Reshaping a nanobody against a heavy-metal-associated domain

The target was a heavy-metal-associated domain-containing protein from Pseudomonadota. Its site combined helical surface with an adjoining loop, offering both charged and hydrophobic side chains.

Target sequence: MERHISDFLVHLDESLPPEDQCKLEDYVRQQPCVVGAGISVDNPHLMVIAYDSACGPAKDILYSIRDEGFRAEAIGF

Starting nanobody: QVQLVESGGGLVQAGGSLRLSCAASGRTFSIAAMGWFRQAPGKERESVAAIGWFSGVTHYADSVKGRFTISRDNSKNTVYLQMNSLKPEDTAVYYCAARLKGRPFSFDSFDYWGQGTQVTVSS

A model of the two together, with the target as the first chain:
Amino acid sequence: MERHISDFLVHLDESLPPEDQCKLEDYVRQQPCVVGAGISVDNPHLMVIAYDSACGPAKDILYSIRDEGFRAEAIGF
Amino acid sequence: QVQLVESGGGLVQAGGSLRLSCAASGRTFSIAAMGWFRQAPGKERESVAAIGWFSGVTHYADSVKGRFTISRDNSKNTVYLQMNSLKPEDTAVYYCAARLKGRPFSFDSFDYWGQGTQVTVSS
């Protein structure tokens, strides 16, 4: 199967301190099909997630974030 | 099914501390988050604190920030609520709750609830 690296943005209602930003980034990086994840330095309410869209849909990654109690919405398809 | 059993409640003077525990049993692999809620007589139940089971990120109500700390011990399937600098307005029945994986549209919906433990803070 050919890899298709895409990205999408997640908006978090929460304003996370740096330690929790690192925890969330680590958690998301461990999710299936995720290639990378980072919270924007300039806007800590925005997370950029890179993933293999041939591996799985972005919504599964979004739902895994919501599972952990975050008020998260996908934006920027 | 998940069963939740709270312990650690009691009577304490204002300014004191208590540590609540909640042990989960049953289908615990399905848990995505756990939290604490409280209900005082004549008031609606309110969220106090929650923790993501895998990320470890914590969430607090504004009224308890800096005084209460939620933590987890995944090896025991247990969450704790350390309550410091207690005030009479913290008096309530405290409930442990668990959120299951795969709940995409309700951020404060919890699926399983404990029986509650009374916390009473006297002046």
């Amino acid at each position: 199967m050919e890899r298709h690296i895409s990205d999408f943005l997640v908006h978090l209602d929460e304003s996370l301190p740096p330690e929790d930003q690192c925890k969330l980034e680590d958690y998301v990086r461990q999710q299936p099909c995720v290639v990378g994840a980072g919270i924007s330095v300039d806007n800590p309410h925005l997370m950029v997630i890179a993933y293999d869209s041939a591996c799985g849909p972005a919504k599964d990654i979004l739902y895994s974030i919501r599972d952990e109690g975050f008020r998260a919405e996908a934006i920027g398809f | 099914q998940v069963q939740l059993v709270e312990s650690g409640g009691g009577l304490v003077q204002a300014g004191g501390s208590l540590r609540l525990s909640c042990a989960a049993s049953g289908r615990t692999f399905s848990i995505a988050a756990m939290g604490w809620f409280r209900q005082a007589p004549g008031k609606e139940r309110e969220s106090v604190a929650a923790i993501g089971w895998f990320s470890g990120v914590t969430h607090y109500a504004d009224s308890v920030k800096g005084r209460f700390t939620i933590s987890r011990d995944n090896s025991k399937n247990t969450v704790y609520l350390q309550m410091n600098s207690l005030k009479p307005e913290d008096t309530a029945v405290y409930y442990c709750a668990a959120r299951l994986k795969g709940r995409p549209f309700s951020f404060d919906s919890f699926d399983y609830w404990g029986q509650g433990t009374q916390v009473t803070v006297s002046s």

Residues are numbered sequentially along each chain, not by an antibody scheme. On the target, Asp20, Lys23, Leu24, Tyr27, Asp67 and Glu68 lay in helices, and Gly69, Phe70 and Arg71 in the loop. All structures and outcomes were computed, with nothing measured in a laboratory. Each trial altered the working design, the best one so far.

Trial 1 put alanine in place of Gly52 and tyrosine in place of both Phe54 and Arg99. In CDR2, Gly52 had grazed the target's Glu68, while Phe54 had packed against Tyr27 and Glu68. Arg99, in CDR3, had brushed Arg66 and Asp67. The predicted consequence was greatly weakened binding, and the starting design stood. No reliable pose emerged to explain the loss.

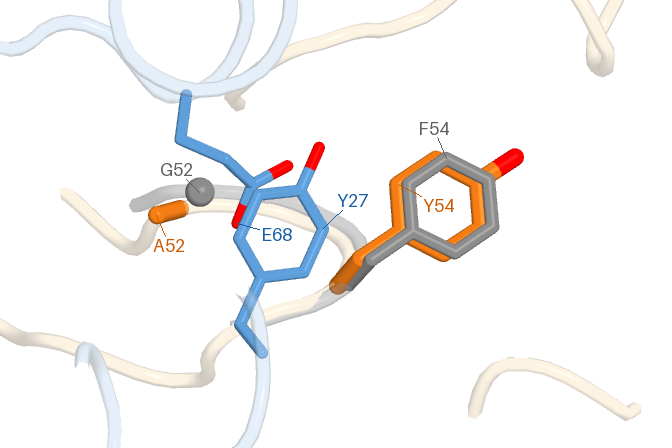
Tyrosine in place of Phe54 and alanine in place of Gly52 near Tyr27 and Glu68, with old side chains gray, new ones orange and target residues blue. These views use one predicted model apiece and draw its polar contacts as dashes; the text counts only contacts that most of the models share.

Trial 2 put asparagine in place of Phe54 and isoleucine in place of Val57, a CDR2 residue resting on the target's Asp20, Lys23 and Phe70. According to the model, the pair probably raised affinity, and both were carried forward. Asn54 kept its backbone hydrogen bond to Glu68 and added a side-chain bond, while Ile57 reached Leu24 as well. A polar partner for the carboxylate and extra hydrophobic contact may each have helped.

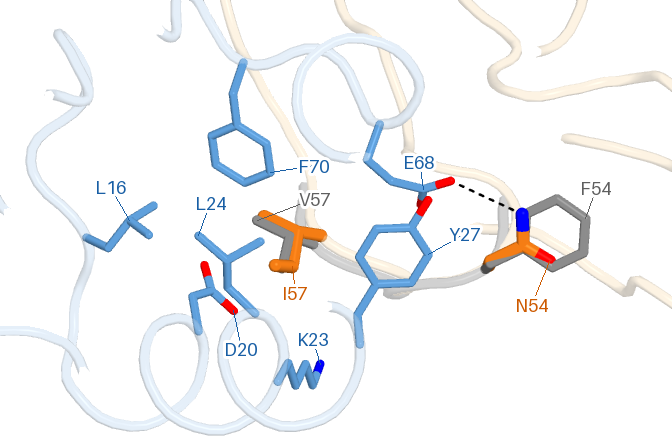
Isoleucine in place of Val57 and asparagine in place of Phe54, with the target's Leu24, Tyr27, Glu68 and Phe70.

Trial 3 put glycine in place of Asn54, threonine in place of Ser55 and asparagine in place of Gly102. Ser55, like Asn54, had touched the target's Tyr27 and hydrogen-bonded to Glu68; the backbone of Gly102, in CDR3, had bonded to Asp67. These replacements made the binder stickier in prediction and entered the working design. The backbone bonds all survived, so the side chain at 54 appeared dispensable. Thr55 kept the hydroxyl bond to Glu68 and gained packing on Leu24, plausibly through its extra methyl group.

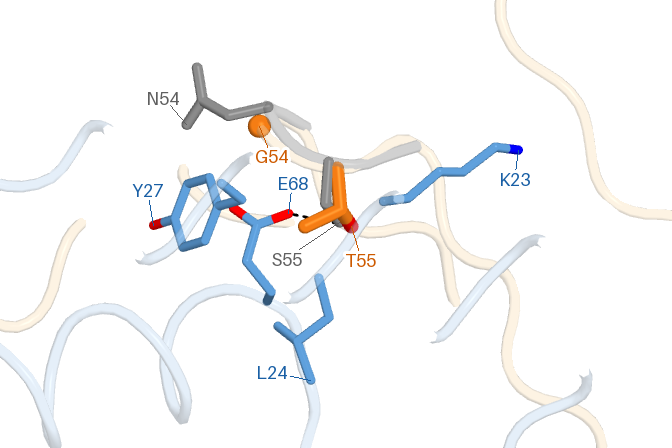
Threonine in place of Ser55 and glycine in place of Asn54, beside the target's Leu24, Tyr27 and Glu68.

Trial 4 put tyrosine in place of Arg99 and methionine in place of Phe107, CDR3 residues that now only skimmed the target around Arg66. The variant was predicted to bind worse and was dropped. Tyr99 packed on Asp67, but Met107 found no lasting partner and the binder's Asn102 lost its bond to Asp67. Removing a positive charge near this acidic patch may have contributed.

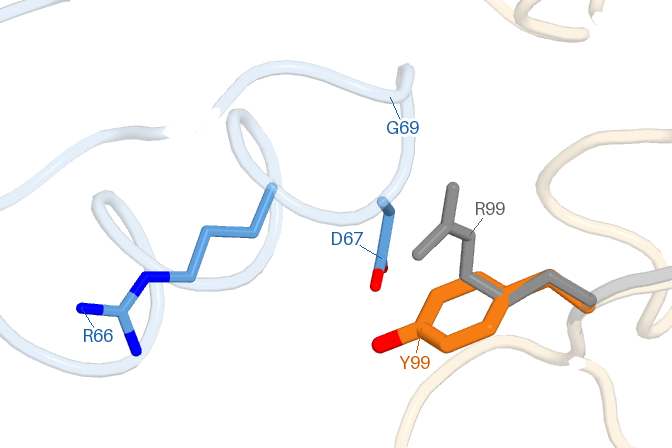
Tyrosine in place of Arg99, near the target's Arg66, Asp67 and Gly69.

Trial 5 put tyrosine in place of Ile57, which lay against the target's Asp20, Lys23, Leu24 and Phe70, and methionine in place of CDR3's Leu100, which grazed Asp67. Predicted affinity went down, and neither was kept. Met100 remained peripheral, while Tyr57 reached Leu16 but gave up Lys23 and Leu24. Phe70 gained contact with the binder's Thr55 and lost it with His59. The ring probably fitted this patch less well than a compact branched chain.

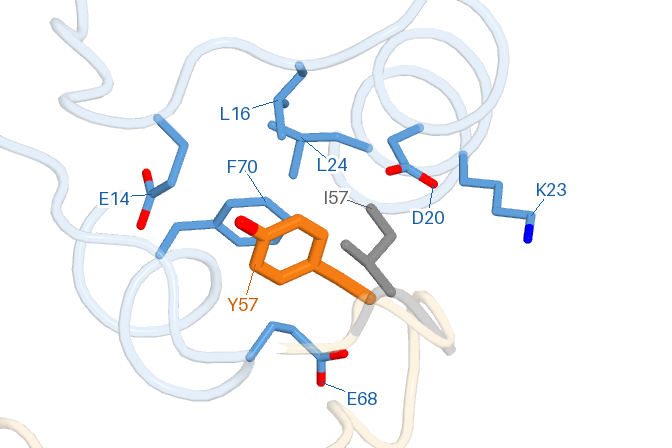
Tyrosine in place of Ile57, with the target's Leu16, Asp20, Lys23, Leu24 and Phe70.

Trial 6 put proline in place of CDR1's Ala33, which lightly touched the target's Asp67, and isoleucine in place of Asn102, whose backbone bonded to that aspartate. The computed consequence was weaker binding, so the working design stayed. Ile102 retained the bond and packed on Tyr63, while the binder's Pro33 and Lys101 packed on Asp67. These added contacts did not explain the decline.

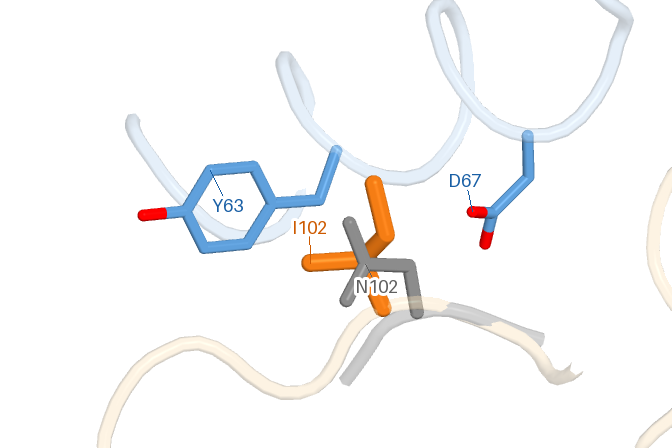
Isoleucine in place of Asn102, with the target's Tyr63 and Asp67.

Trial 7 put methionine in place of Ile57, leucine in place of His59 and tyrosine in place of Lys101. Beside the patch covered by Ile57, His59 had bonded to the backbone of the target's Glu68 and packed on Gly69 and Phe70; Lys101 had brushed Asp67. The model suggested sharply lower affinity, and the set was discarded. With no dependable pose, the loss of histidine's hydrogen bond was only one possible cause.

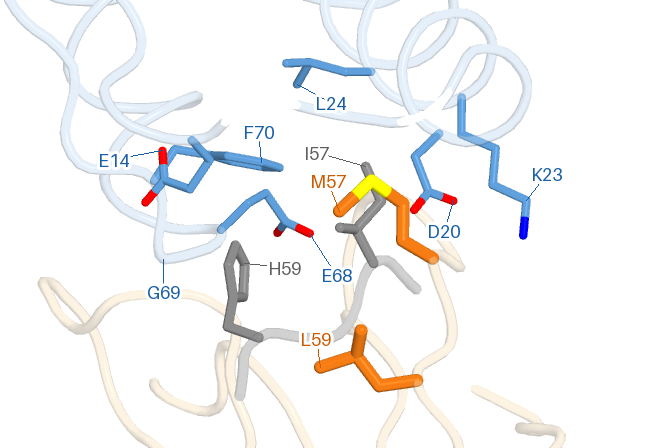
Methionine in place of Ile57 and leucine in place of His59, near the target's Leu24, Glu68, Gly69 and Phe70.

Trial 8 put serine in place of Ala33 and methionine in place of Gly52, which had made only glancing contact with the target's Asp67 and Glu68, respectively. The pair rendered the modelled binder stickier and became part of the working design. Ser33 had no steady contact, but Met52 packed on Phe70, and the pose shifted. The binder's Arg99 now bonded to the backbone of Glu68, Lys101 packed on Asp67, and Phe105 bonded backbone to backbone with Gly69. In exchange, Ala32 loosened from Asp67, Trp53 lost its bond to Glu68, and Ile57 left Leu24. A flexible hydrophobic chain against Phe70 may have favored this new seating of CDR3.

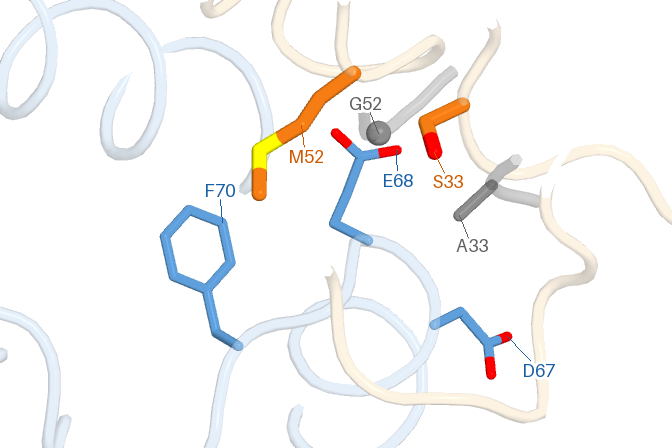
Methionine in place of Gly52 and serine in place of Ala33, with the target's Asp67, Glu68 and Phe70.

Trial 9 put tyrosine in place of Thr55 and phenylalanine in place of Arg99, both hydrogen-bonding partners of the target's Glu68. This variant was set aside, its expected binding far worse. It yielded no trustworthy pose, but phenylalanine cannot supply arginine's side-chain bond, and tyrosine was probably too large for threonine's niche by Leu24 and Tyr27.

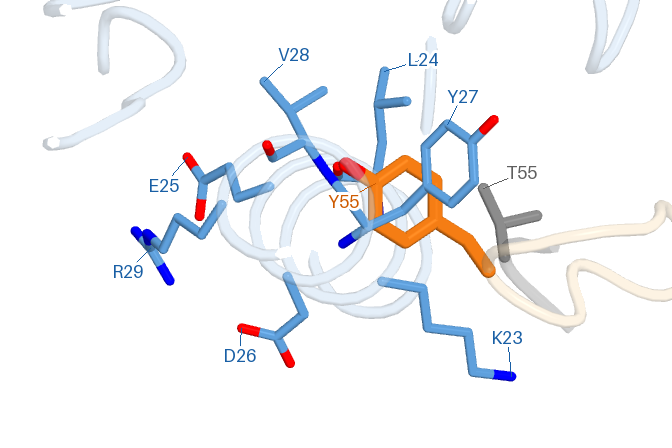
Tyrosine in place of Thr55, laid onto the earlier design's pose near the target's Lys23, Leu24 and Tyr27.

Trial 10 put tryptophan in place of CDR1's Ala32, which skimmed the target's Asp67 and Glu68, and leucine in place of Ile57, now resting on Asp20 and Lys23. Computed affinity fell steeply, and the working design was unchanged. Trp32 packed on Asp67 and bonded to Glu68, and Leu57 reached Phe70. However, the pose moved: the binder's Met52 left Phe70, Lys101 left Asp67, and Arg99 switched from the backbone of Glu68 to that of Asp67. The bulky indole may have displaced a better arrangement.

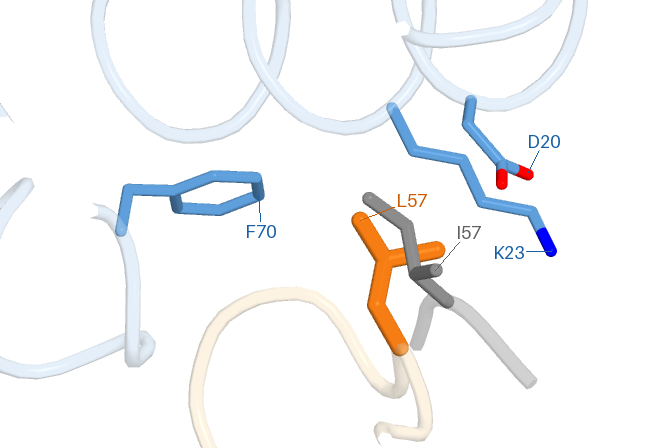
Leucine in place of Ile57, with the target's Asp20, Lys23 and Phe70.

Trial 11 put lysine in place of Gly54 and serine in place of Thr55, both bonded to the target's Glu68, and leucine in place of Phe105, which lay on Gly69. The predicted result was much weaker binding, and none was retained. Lys54 packed on Tyr27 without the backbone bond, Ser55 lacked the Leu24 contact, and Leu105 traded Gly69 for Arg66, Phe70 and Arg71. The binder's Ile57 gained packing, but Met52 lost Phe70 and Arg99 again switched to Asp67. The new packing apparently could not offset these losses.

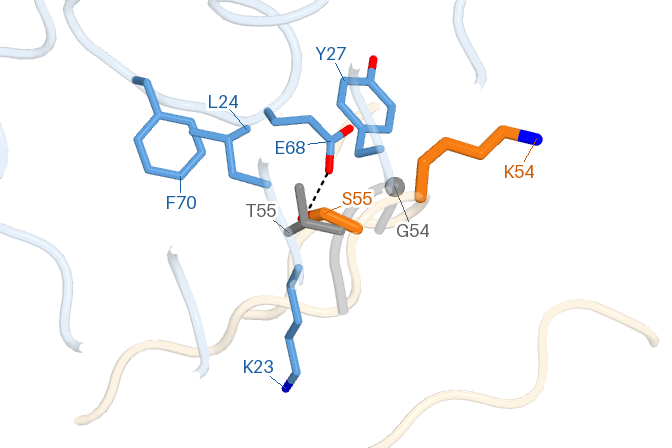
Serine in place of Thr55 and lysine in place of Gly54, beside the target's Leu24, Tyr27 and Glu68.

Trial 12 put arginine in place of Gly54 and histidine in place of both Arg99 and Arg103. Gly54 and Arg99 had bonded to the target's Glu68, while Arg103 had grazed Gly69. By the model's estimate, affinity dropped greatly, and the variant was abandoned. Arg54 kept the backbone bond and packed on Tyr27 and Glu68, and His103 stayed marginal. His99 made no steady contact, suggesting that arginine's reach and charge mattered there.

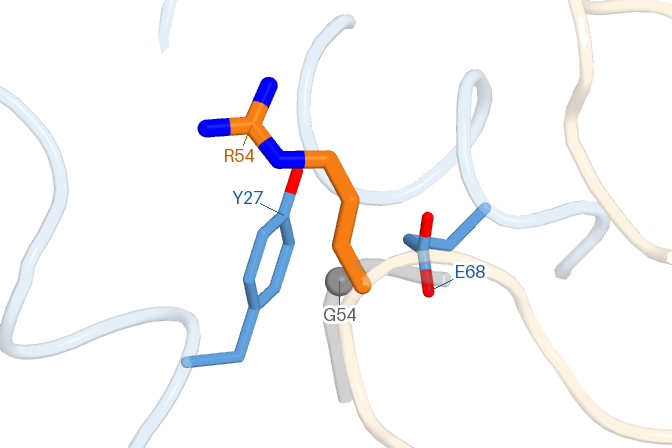
Arginine in place of Gly54, with the target's Tyr27 and Glu68.

Trial 13 put glutamine in place of Gly54, asparagine in place of Ile57 and threonine in place of Pro104. The old residues had met the target's Glu68, Asp20 and Lys23, and Arg71, respectively. The replacements left the binder far less sticky in prediction and were not adopted. No credible pose formed; lost hydrophobic packing at 57 or a more flexible CDR3 might have been responsible.

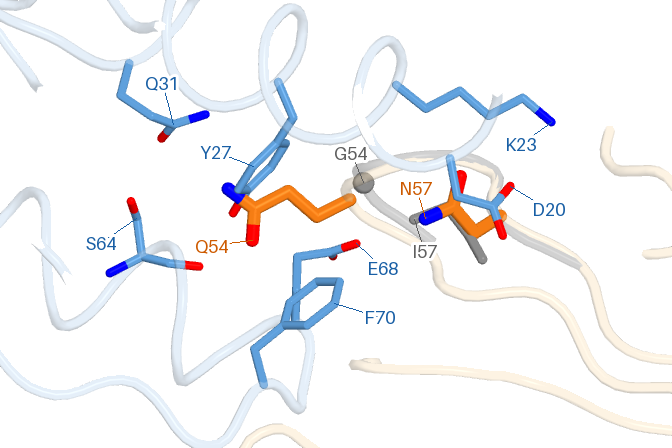
Asparagine in place of Ile57 and glutamine in place of Gly54, laid onto the earlier design's pose near the target's Asp20, Lys23 and Glu68.

Trial 14 put aspartate in place of Thr55, whose hydroxyl bonded to the target's Glu68, and tyrosine in place of Phe105, the partner of Gly69. The variant was predicted to bind far worse and was dropped. Its pose was uncertain, but a carboxylate facing Glu68 would likely have been repelled.

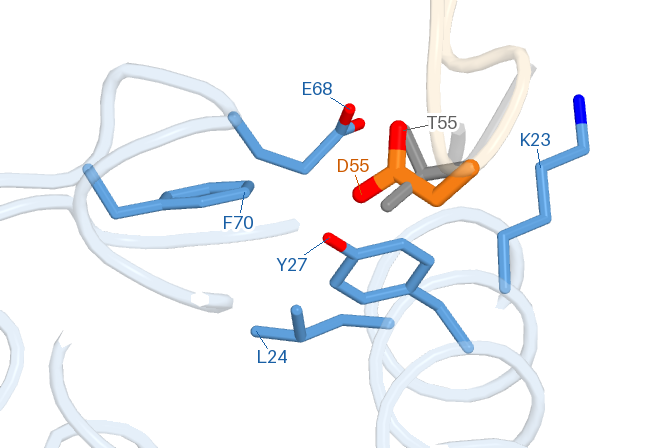
Aspartate in place of Thr55, laid onto the earlier design's pose near the target's Leu24, Tyr27 and Glu68.

Trial 15 put asparagine in place of both Thr55 and Phe105, the partners of the target's Glu68 and Gly69, and serine in place of Gly56, which brushed Lys23. Expected affinity went down sharply, leaving the working design in place. The complex could not be placed reliably. Even a neutral amide may have been a poor substitute for threonine's hydroxyl and methyl, although the other replacements could share the blame.

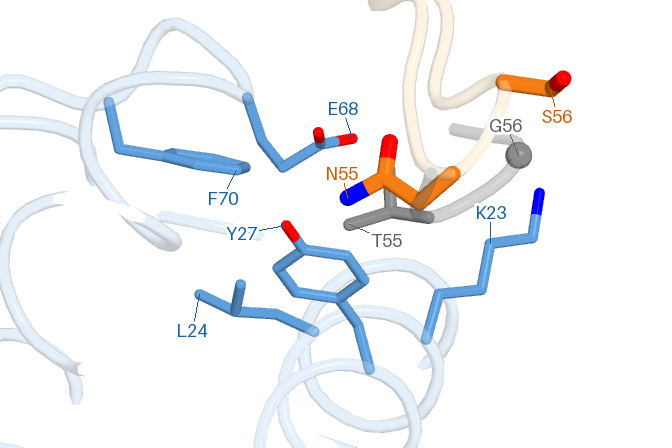
Asparagine in place of Thr55 and serine in place of Gly56, near the target's Lys23, Leu24 and Glu68.

Trial 16 put glutamate in place of Gly54, whose backbone bonded to the target's Glu68, and leucine in place of Ile57, which lay on Asp20 and Lys23. The modelled consequence was greatly weakened binding, and both were rejected. No convincing pose remained, though an acid beside Glu68 was again a plausible cause.

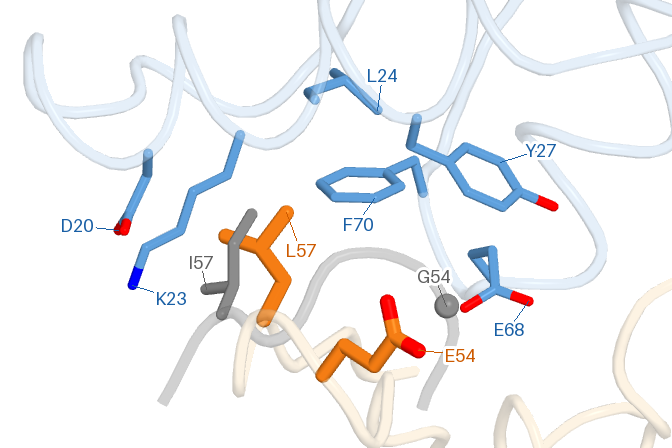
Leucine in place of Ile57 and glutamate in place of Gly54, near the target's Asp20, Lys23 and Glu68.

The best design was therefore that of trial 8, carrying the new residues Ser33, Met52, Gly54, Thr55, Ile57 and Asn102. Its interface was confidently modelled, and its predicted binding was far better than at the start.

Final nanobody: QVQLVESGGGLVQAGGSLRLSCAASGRTFSIASMGWFRQAPGKERESVAAIMWGTGITHYADSVKGRFTISRDNSKNTVYLQMNSLKPEDTAVYYCAARLKNRPFSFDSFDYWGQGTQVTVSS

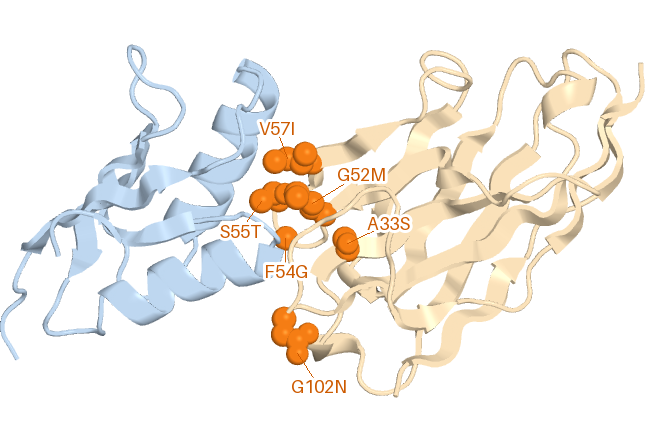
The final complex, with the target pale blue, the binder pale orange and side chains that differ from the start as orange spheres.

Because replacements always came in groups, preferences at single positions remained inferences. The predictions favored a binder that surrounded the target's Glu68 with hydrogen-bond donors: the backbone at 54 and 55, a threonine hydroxyl at 55, and a long, basic arginine at 99 reaching the glutamate's backbone. Around this center they favored modest hydrophobic side chains, with Met52 on the target's Phe70, Thr55 on Leu24 and Tyr27, and Ile57 on Asp20 and Lys23. In CDR3 they favored keeping Lys101 against Asp67, Pro104 against Arg71 and Phe105 against Gly69. They disfavored variants with acids near Glu68, long side chains at 54, rings at 32, 55, 57 or 99, or substitutes for Phe105, and gave little reward for new contacts that displaced this arrangement.